The target is a rhodanese-like domain-containing protein from the Asgard group.

Target sequence: MSWLIEIISREDLWSKIEKGDKFKLLDVRDTPDYKREHIVGALHVLIAKMDKKNLKKLLSEDDLIITYSKDVDCPASGIAAVKLQNLGYKNVLRYRGGWQEWKNSNLPTE

Starting binder sequence: DEVLRQVKAYKKLTEKLVKKGKISEKAKKKLIKLLDKLVKKGKDAETILNEFFALLFAELLPMAPDAEKFGKILTRNSMSETIKIVEKMVQ

Folding the sequences together gives this model.
Amino acid sequence: MSWLIEIISREDLWSKIEKGDKFKLLDVRDTPDYKREHIVGALHVLIAKMDKKNLKKLLSEDDLIITYSKDVDCPASGIAAVKLQNLGYKNVLRYRGGWQEWKNSNLPTE
Amino acid sequence: DEVLRQVKAYKKLTEKLVKKGKISEKAKKKLIKLLDKLVKKGKDAETILNEFFALLFAELLPMAPDAEKFGKILTRNSMSETIKIVEKMVQ
Repeated sequence: MSWLIEIISREDLWSKIEKGDKFKLLDVRDTPDYKREHIVGALHVLIAKMDKKNLKKLLSEDDLIITYSKDVDCPASGIAAVKLQNLGYKNVLRYRGGWQEWKNSNLPTE
Repeated sequence: DEVLRQVKAYKKLTEKLVKKGKISEKAKKKLIKLLDKLVKKGKDAETILNEFFALLFAELLPMAPDAEKFGKILTRNSMSETIKIVEKMVQ
């Protein structure tokens, strides 16, 4: 069976946050960028350090997980989604628009 | 035919990476399956290539001599810039 990385839109991600849906949002950007400002509720994970040991501290295998990175042209959120799927996380979506789209839309950050 | 040339070129890239031990035979099968979809009309070529490279880079990352440095390259650059870097690694 071929893999597909399902994409979630900015609008649908905001709807989940606004409604209080249960999910885990992973920011896979560099540490200084995350610390400076990130999407509200996002956890930080470096793709080079994504392994089962580190992820078990943050995620359950049944979690809905959404990845995002710098912007629409950055591959990192897709790479993270593939790594998660390879580690057995089955409910993974990619927010491809990423930080740049979110910030430009004046949506909530922290 | 441009699509057939791309498929042939990326199949060769994938095979070279398996020979160098950079990706597994299992990963190769998945990558080839995605490339075969490019030949058949029915899916957006941009989407298929995006998935192909996401899978390729995810397989390359743990085999990199410096995974942290490679991870930063993957987070700081566009997809097209990153593809050029990988192409230089094999030729």

All structures and outcomes here come from computational prediction, not measurement.

The first design changes the binder's E to W at position 51, and predicted target engagement falls sharply. In helix 3, E51 lies against target L4 and hydrogen bonds to the backbone of target I5. With tryptophan the binder cannot be placed reliably, perhaps because the ring is too bulky.

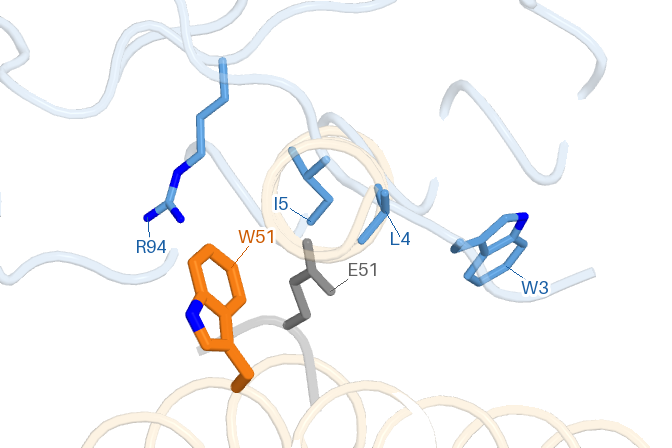
E to W at position 51, overlaid on the earlier pose, with the old side chain gray, the new one orange and target W3, L4, I5 and R94 blue. Each close-up shows one of several predicted models, with close polar atoms joined by dashes; only those that persist from model to model count as bonds in the text.

For T to Q at position 75, in helix 4, computed binding is about unchanged. Threonine hydrogen bonds to target D30 and touches A76, while glutamine reaches the target backbone at V28 and R29 and touches I47. Binder F57 also leaves target P75, so gains and losses may cancel.

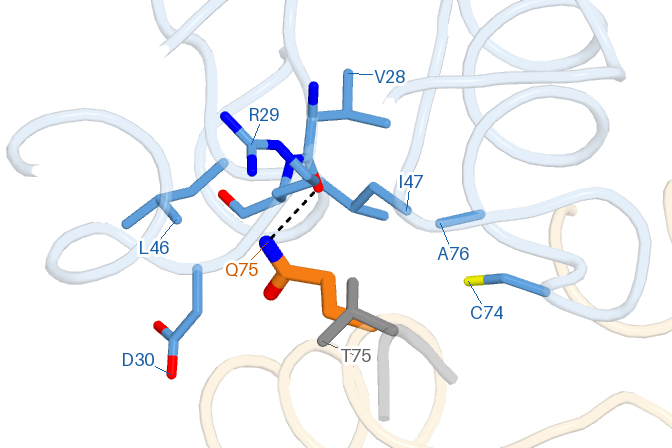
T to Q at position 75, among target V28, R29, D30, I47 and A76.

If E to Y at position 51 comes with R to Y at position 76, binding is expected to suffer badly. No reliable complex emerges. Position 51 again receives a ring, and helix 4 gives up the arginine that salt bridges to target D30, so either edit could be responsible.

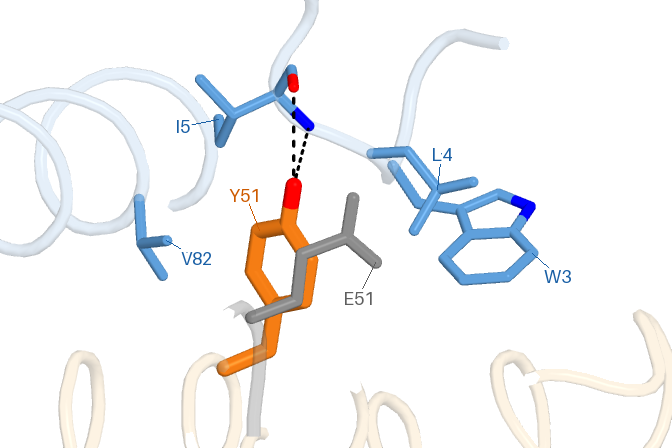
E to Y at position 51, near target W3, L4, I5 and V82.

Against the start, still the best design so far, K to E at position 30 with F to Y at position 57 gives a much looser modelled hold. Binder K30, in helix 2, rests on target W3, and F57 covers target P75 and I79. The variant's placement is uncertain, possibly because of the reversed charge or a hydroxyl on that nonpolar patch.

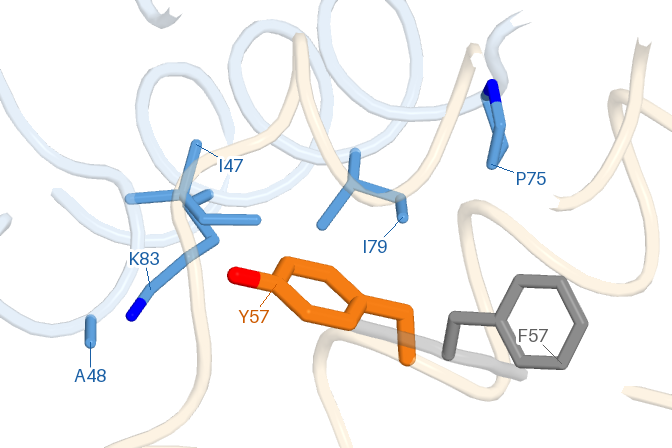
F to Y at position 57, overlaid on the earlier pose near target I47, P75 and I79.

Pairing L to I at position 34 with F to A at position 57 leaves predicted engagement comparable to the start. Isoleucine meets target W3 more fully than leucine, while alanine keeps target I79 but loses P75. Either the ring is dispensable here or the isoleucine compensates.

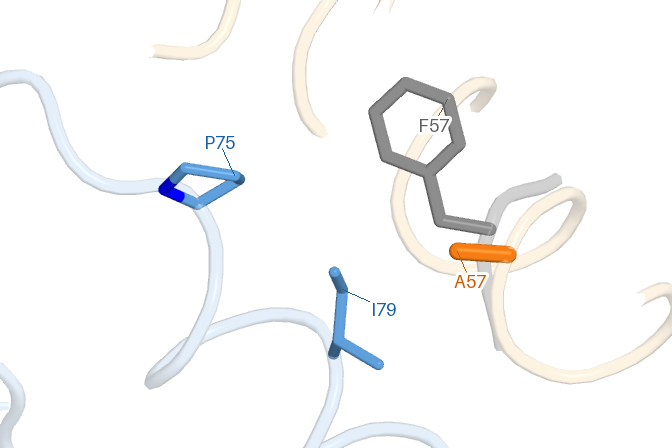
F to A at position 57, beside target P75 and I79.

With E to L at position 46, computed binding is weaker. This helix 3 glutamate forms a salt bridge with target R96, which leucine cannot replace. The binder has no dependable placement, suggesting that the charge pair helps locate it.

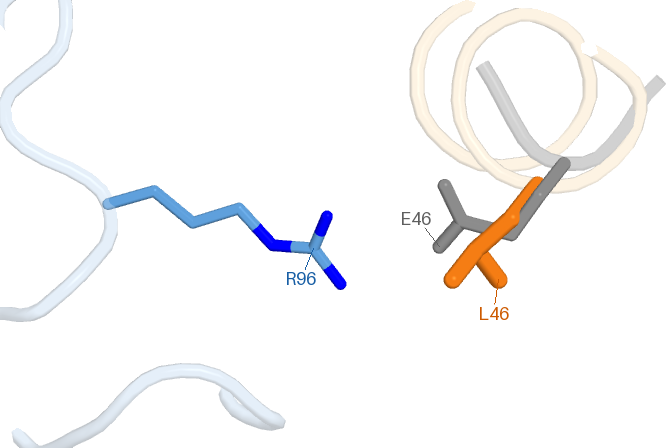
E to L at position 46, beside target R96.

Introducing E to N at position 51 is expected to improve binding, and this becomes the best design so far. Asparagine keeps the same contacts with target L4 and I5, while binder N50 loses its hydrogen bond to target R94. The contacts don't explain the gain, though a compact, neutral side chain may fit better than a charge or a ring.

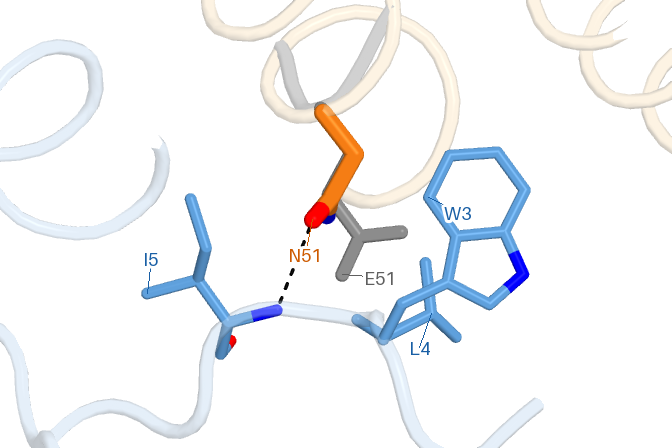
E to N at position 51, near target W3, L4 and I5.

Adding K to F at position 37, A to H at position 54 and A to F at position 67 makes the modelled hold much firmer, and all three carry forward. In helix 2, F37 adds target L4 to lysine's contact with M1. H54 extends from target G78 to I79, and F67, in helix 4, settles on target A48, which alanine only grazes. Binder L38 also gains target L4, as N51 loses its contacts. Broader nonpolar packing probably helps, but no single edit can be credited.

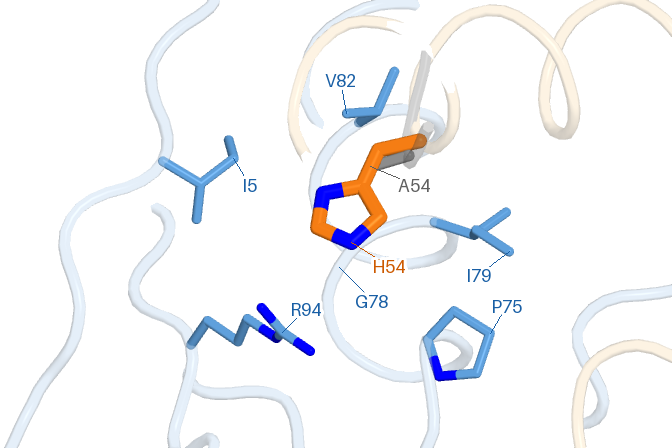
A to H at position 54, near target P75, G78 and I79.

With T to A at position 75 and T to N at position 82, predicted engagement improves, giving a new best design so far. Alanine gives up the hydrogen bond to target D30, and position 82, in helix 5, only brushes target P75 either way. The benefit may be indirect, since binder F37 now meets target W3, H54 meets target P75, and E68 salt bridges to target K49.

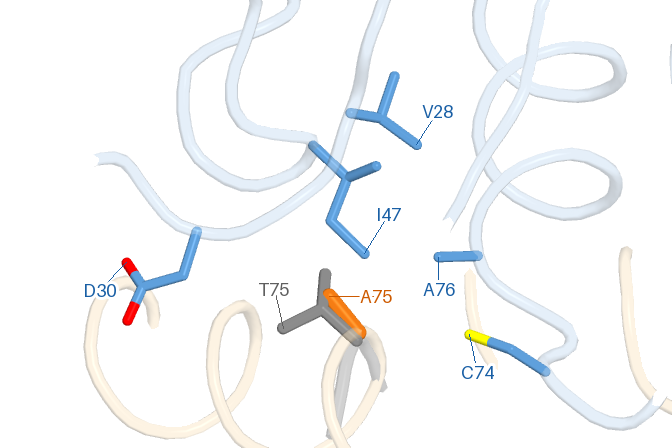
T to A at position 75, among target V28, D30, C74 and A76.

For H to M at position 54 with F to W at position 57, computed binding is weaker. Methionine keeps target G78 but loses P75, which tryptophan picks up alongside I79. Binder A58 gains target V82, but E46 loses its salt bridge to target R96, so the repacking may come at that pair's expense.

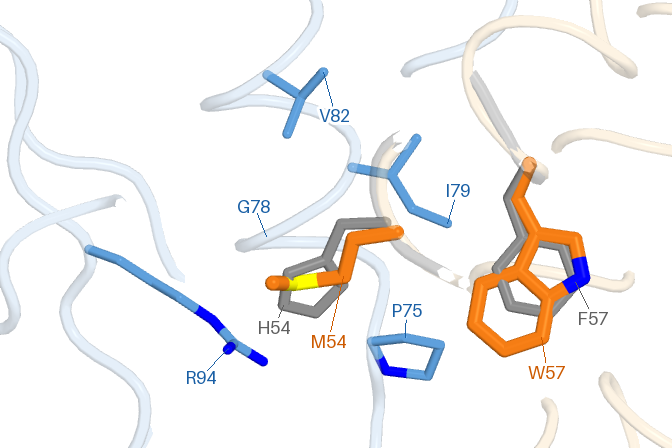
H to M at position 54 and F to W at position 57, near target P75, G78 and I79.

If L to W at position 55, E to G at position 59 and L to D at position 74 are introduced, the prediction is severe impairment. Beforehand, L55 touches target V82, E59 skims target N86, and L74 lies against target I47 and I79. Afterwards the binder cannot be positioned with confidence. Crowding, a helix-weakening glycine and a charge on a hydrophobic patch are all plausible causes.

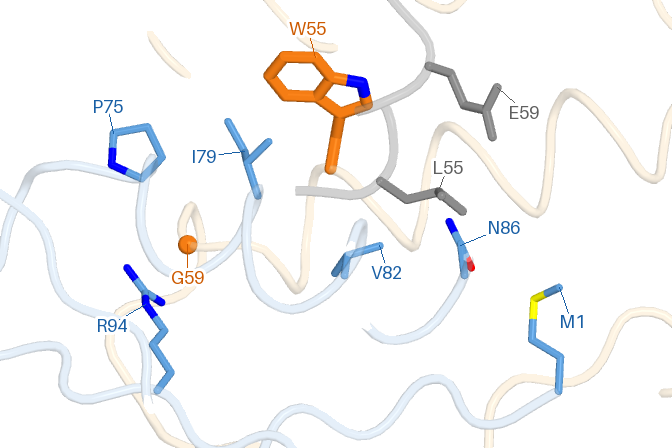
L to W at position 55 and E to G at position 59, near target V82 and N86.

Against the best design so far, K to I at position 30, F to I at position 37 and K to H at position 72 give a far looser modelled hold. Position 30 stays marginal, and I37 loses the phenylalanine's contact with target W3. H72 hydrogen bonds to target D30 and touches L46, and binder N51 and F57 gain contacts too, so the lost aromatic packing may outweigh these additions.

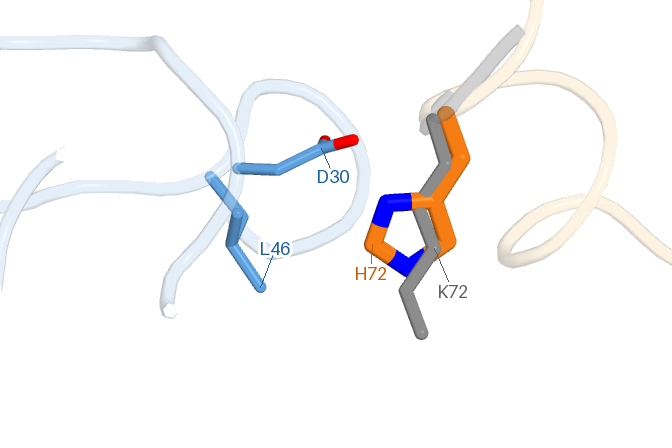
K to H at position 72, beside target D30 and L46.

Combining F to I at position 67 with N to H at position 82 greatly reduces predicted engagement. Position 67 shifts from target A48 to I47, and H82 makes no lasting contact. Binder K33 and F37 gain target M1, but F37, E68 and L74 lose target W3, K49 and I47, respectively. The ring at 67 may help seat the wider interface.

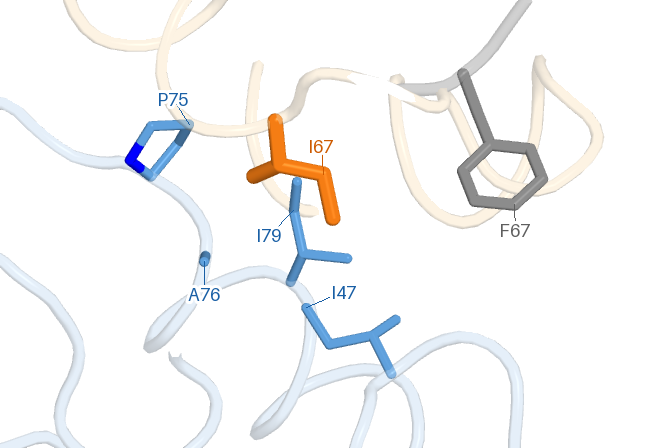
F to I at position 67, with the old binder overlaid on the new pose near target I47 and I79.

For L to Q at position 61 with F to K at position 67, computed binding is weaker. Glutamine keeps target I47, adds A48 and hydrogen bonds to K83, while lysine hardly reaches target A48. Binder A58 and E68 gain contacts, but L74 loses target I47. This patch seems to prefer nonpolar partners.

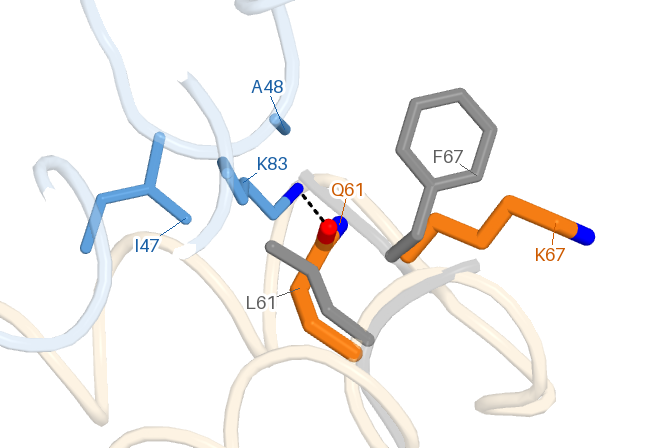
L to Q at position 61 and F to K at position 67, near target I47, A48 and K83.

Reverting F to K at position 37, H to A at position 54 and A to T at position 75 is expected to impair binding. Position 37 trades target W3 for a hydrogen bond to S2, A54 loses target P75, and T75 touches target R29 and A76. Binder N51, L55 and F57 pick up contacts, apparently too little to compensate.

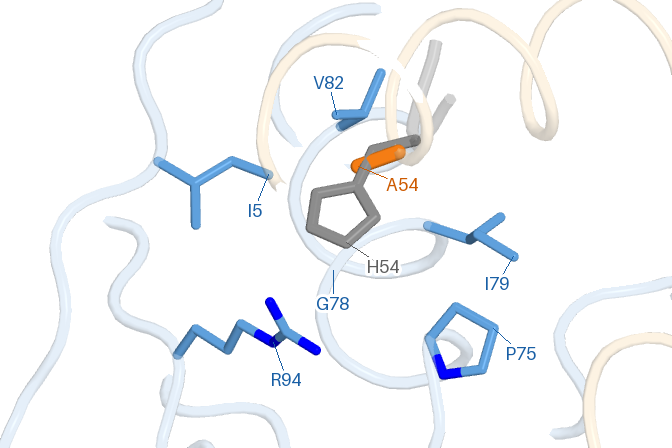
H to A at position 54, near target P75, G78 and I79.

With F to D at position 37 and H to W at position 54, the modelled hold is far looser than in the best design so far. Aspartate scarcely meets target W3. Tryptophan keeps target P75 and G78 and adds I5 and R94, while binder L74 loses target I47. Lost packing at 37 or excess bulk at 54 could explain it.

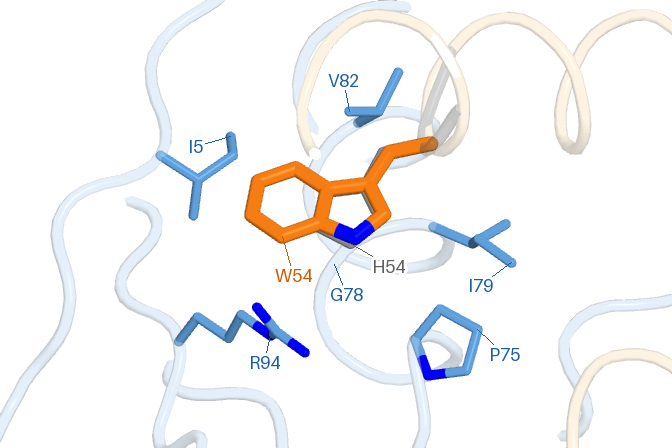
H to W at position 54, among target I5, P75, G78 and R94.

The best design overall carries F37, N51, H54, F67, A75 and N82. It has a confidently modelled interface and is predicted to bind far better than the start.

Final binder sequence: DEVLRQVKAYKKLTEKLVKKGKISEKAKKKLIKLLDFLVKKGKDAETILNNFFHLLFAELLPMAPDFEKFGKILARNSMSENIKIVEKMVQ

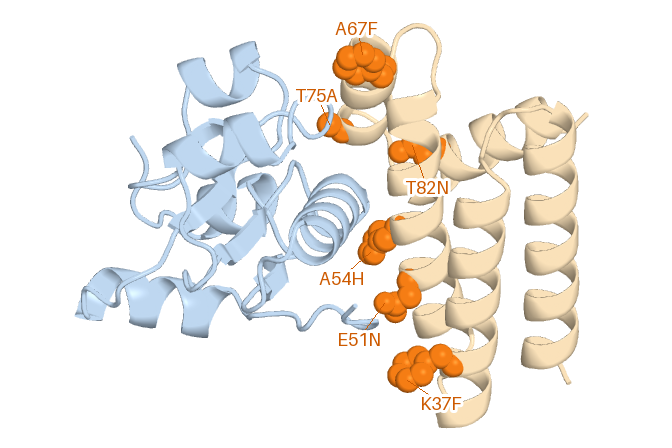
The final complex, with the target pale blue, the binder pale orange and side chains that differ from the start as orange spheres.

The predictions favor a binder that covers this target's nonpolar patches. Binder L34, F37 and L38 cover target W3 and L4; H54, L55 and F57 cover target P75, G78, I79 and V82; and L61, F67 and L74 cover target I47 and A48. Phenylalanine at 37 and 67 and histidine at 54 appear preferred, although none is tested alone. Complementary charges complete the interface, with binder E46, E68 and R76 pairing with target R96, K49 and D30, while the backbones of R76 and M79 hydrogen bond to target K70 and D73.

They also favor a compact, neutral residue at 51, whereas 75 needs no side-chain hydrogen bond. They argue against large rings at 51, removing the acid at 46 and, less certainly, putting charges at 37, 67 or 74. New contacts seem a poor trade when they cost established packing or salt bridges.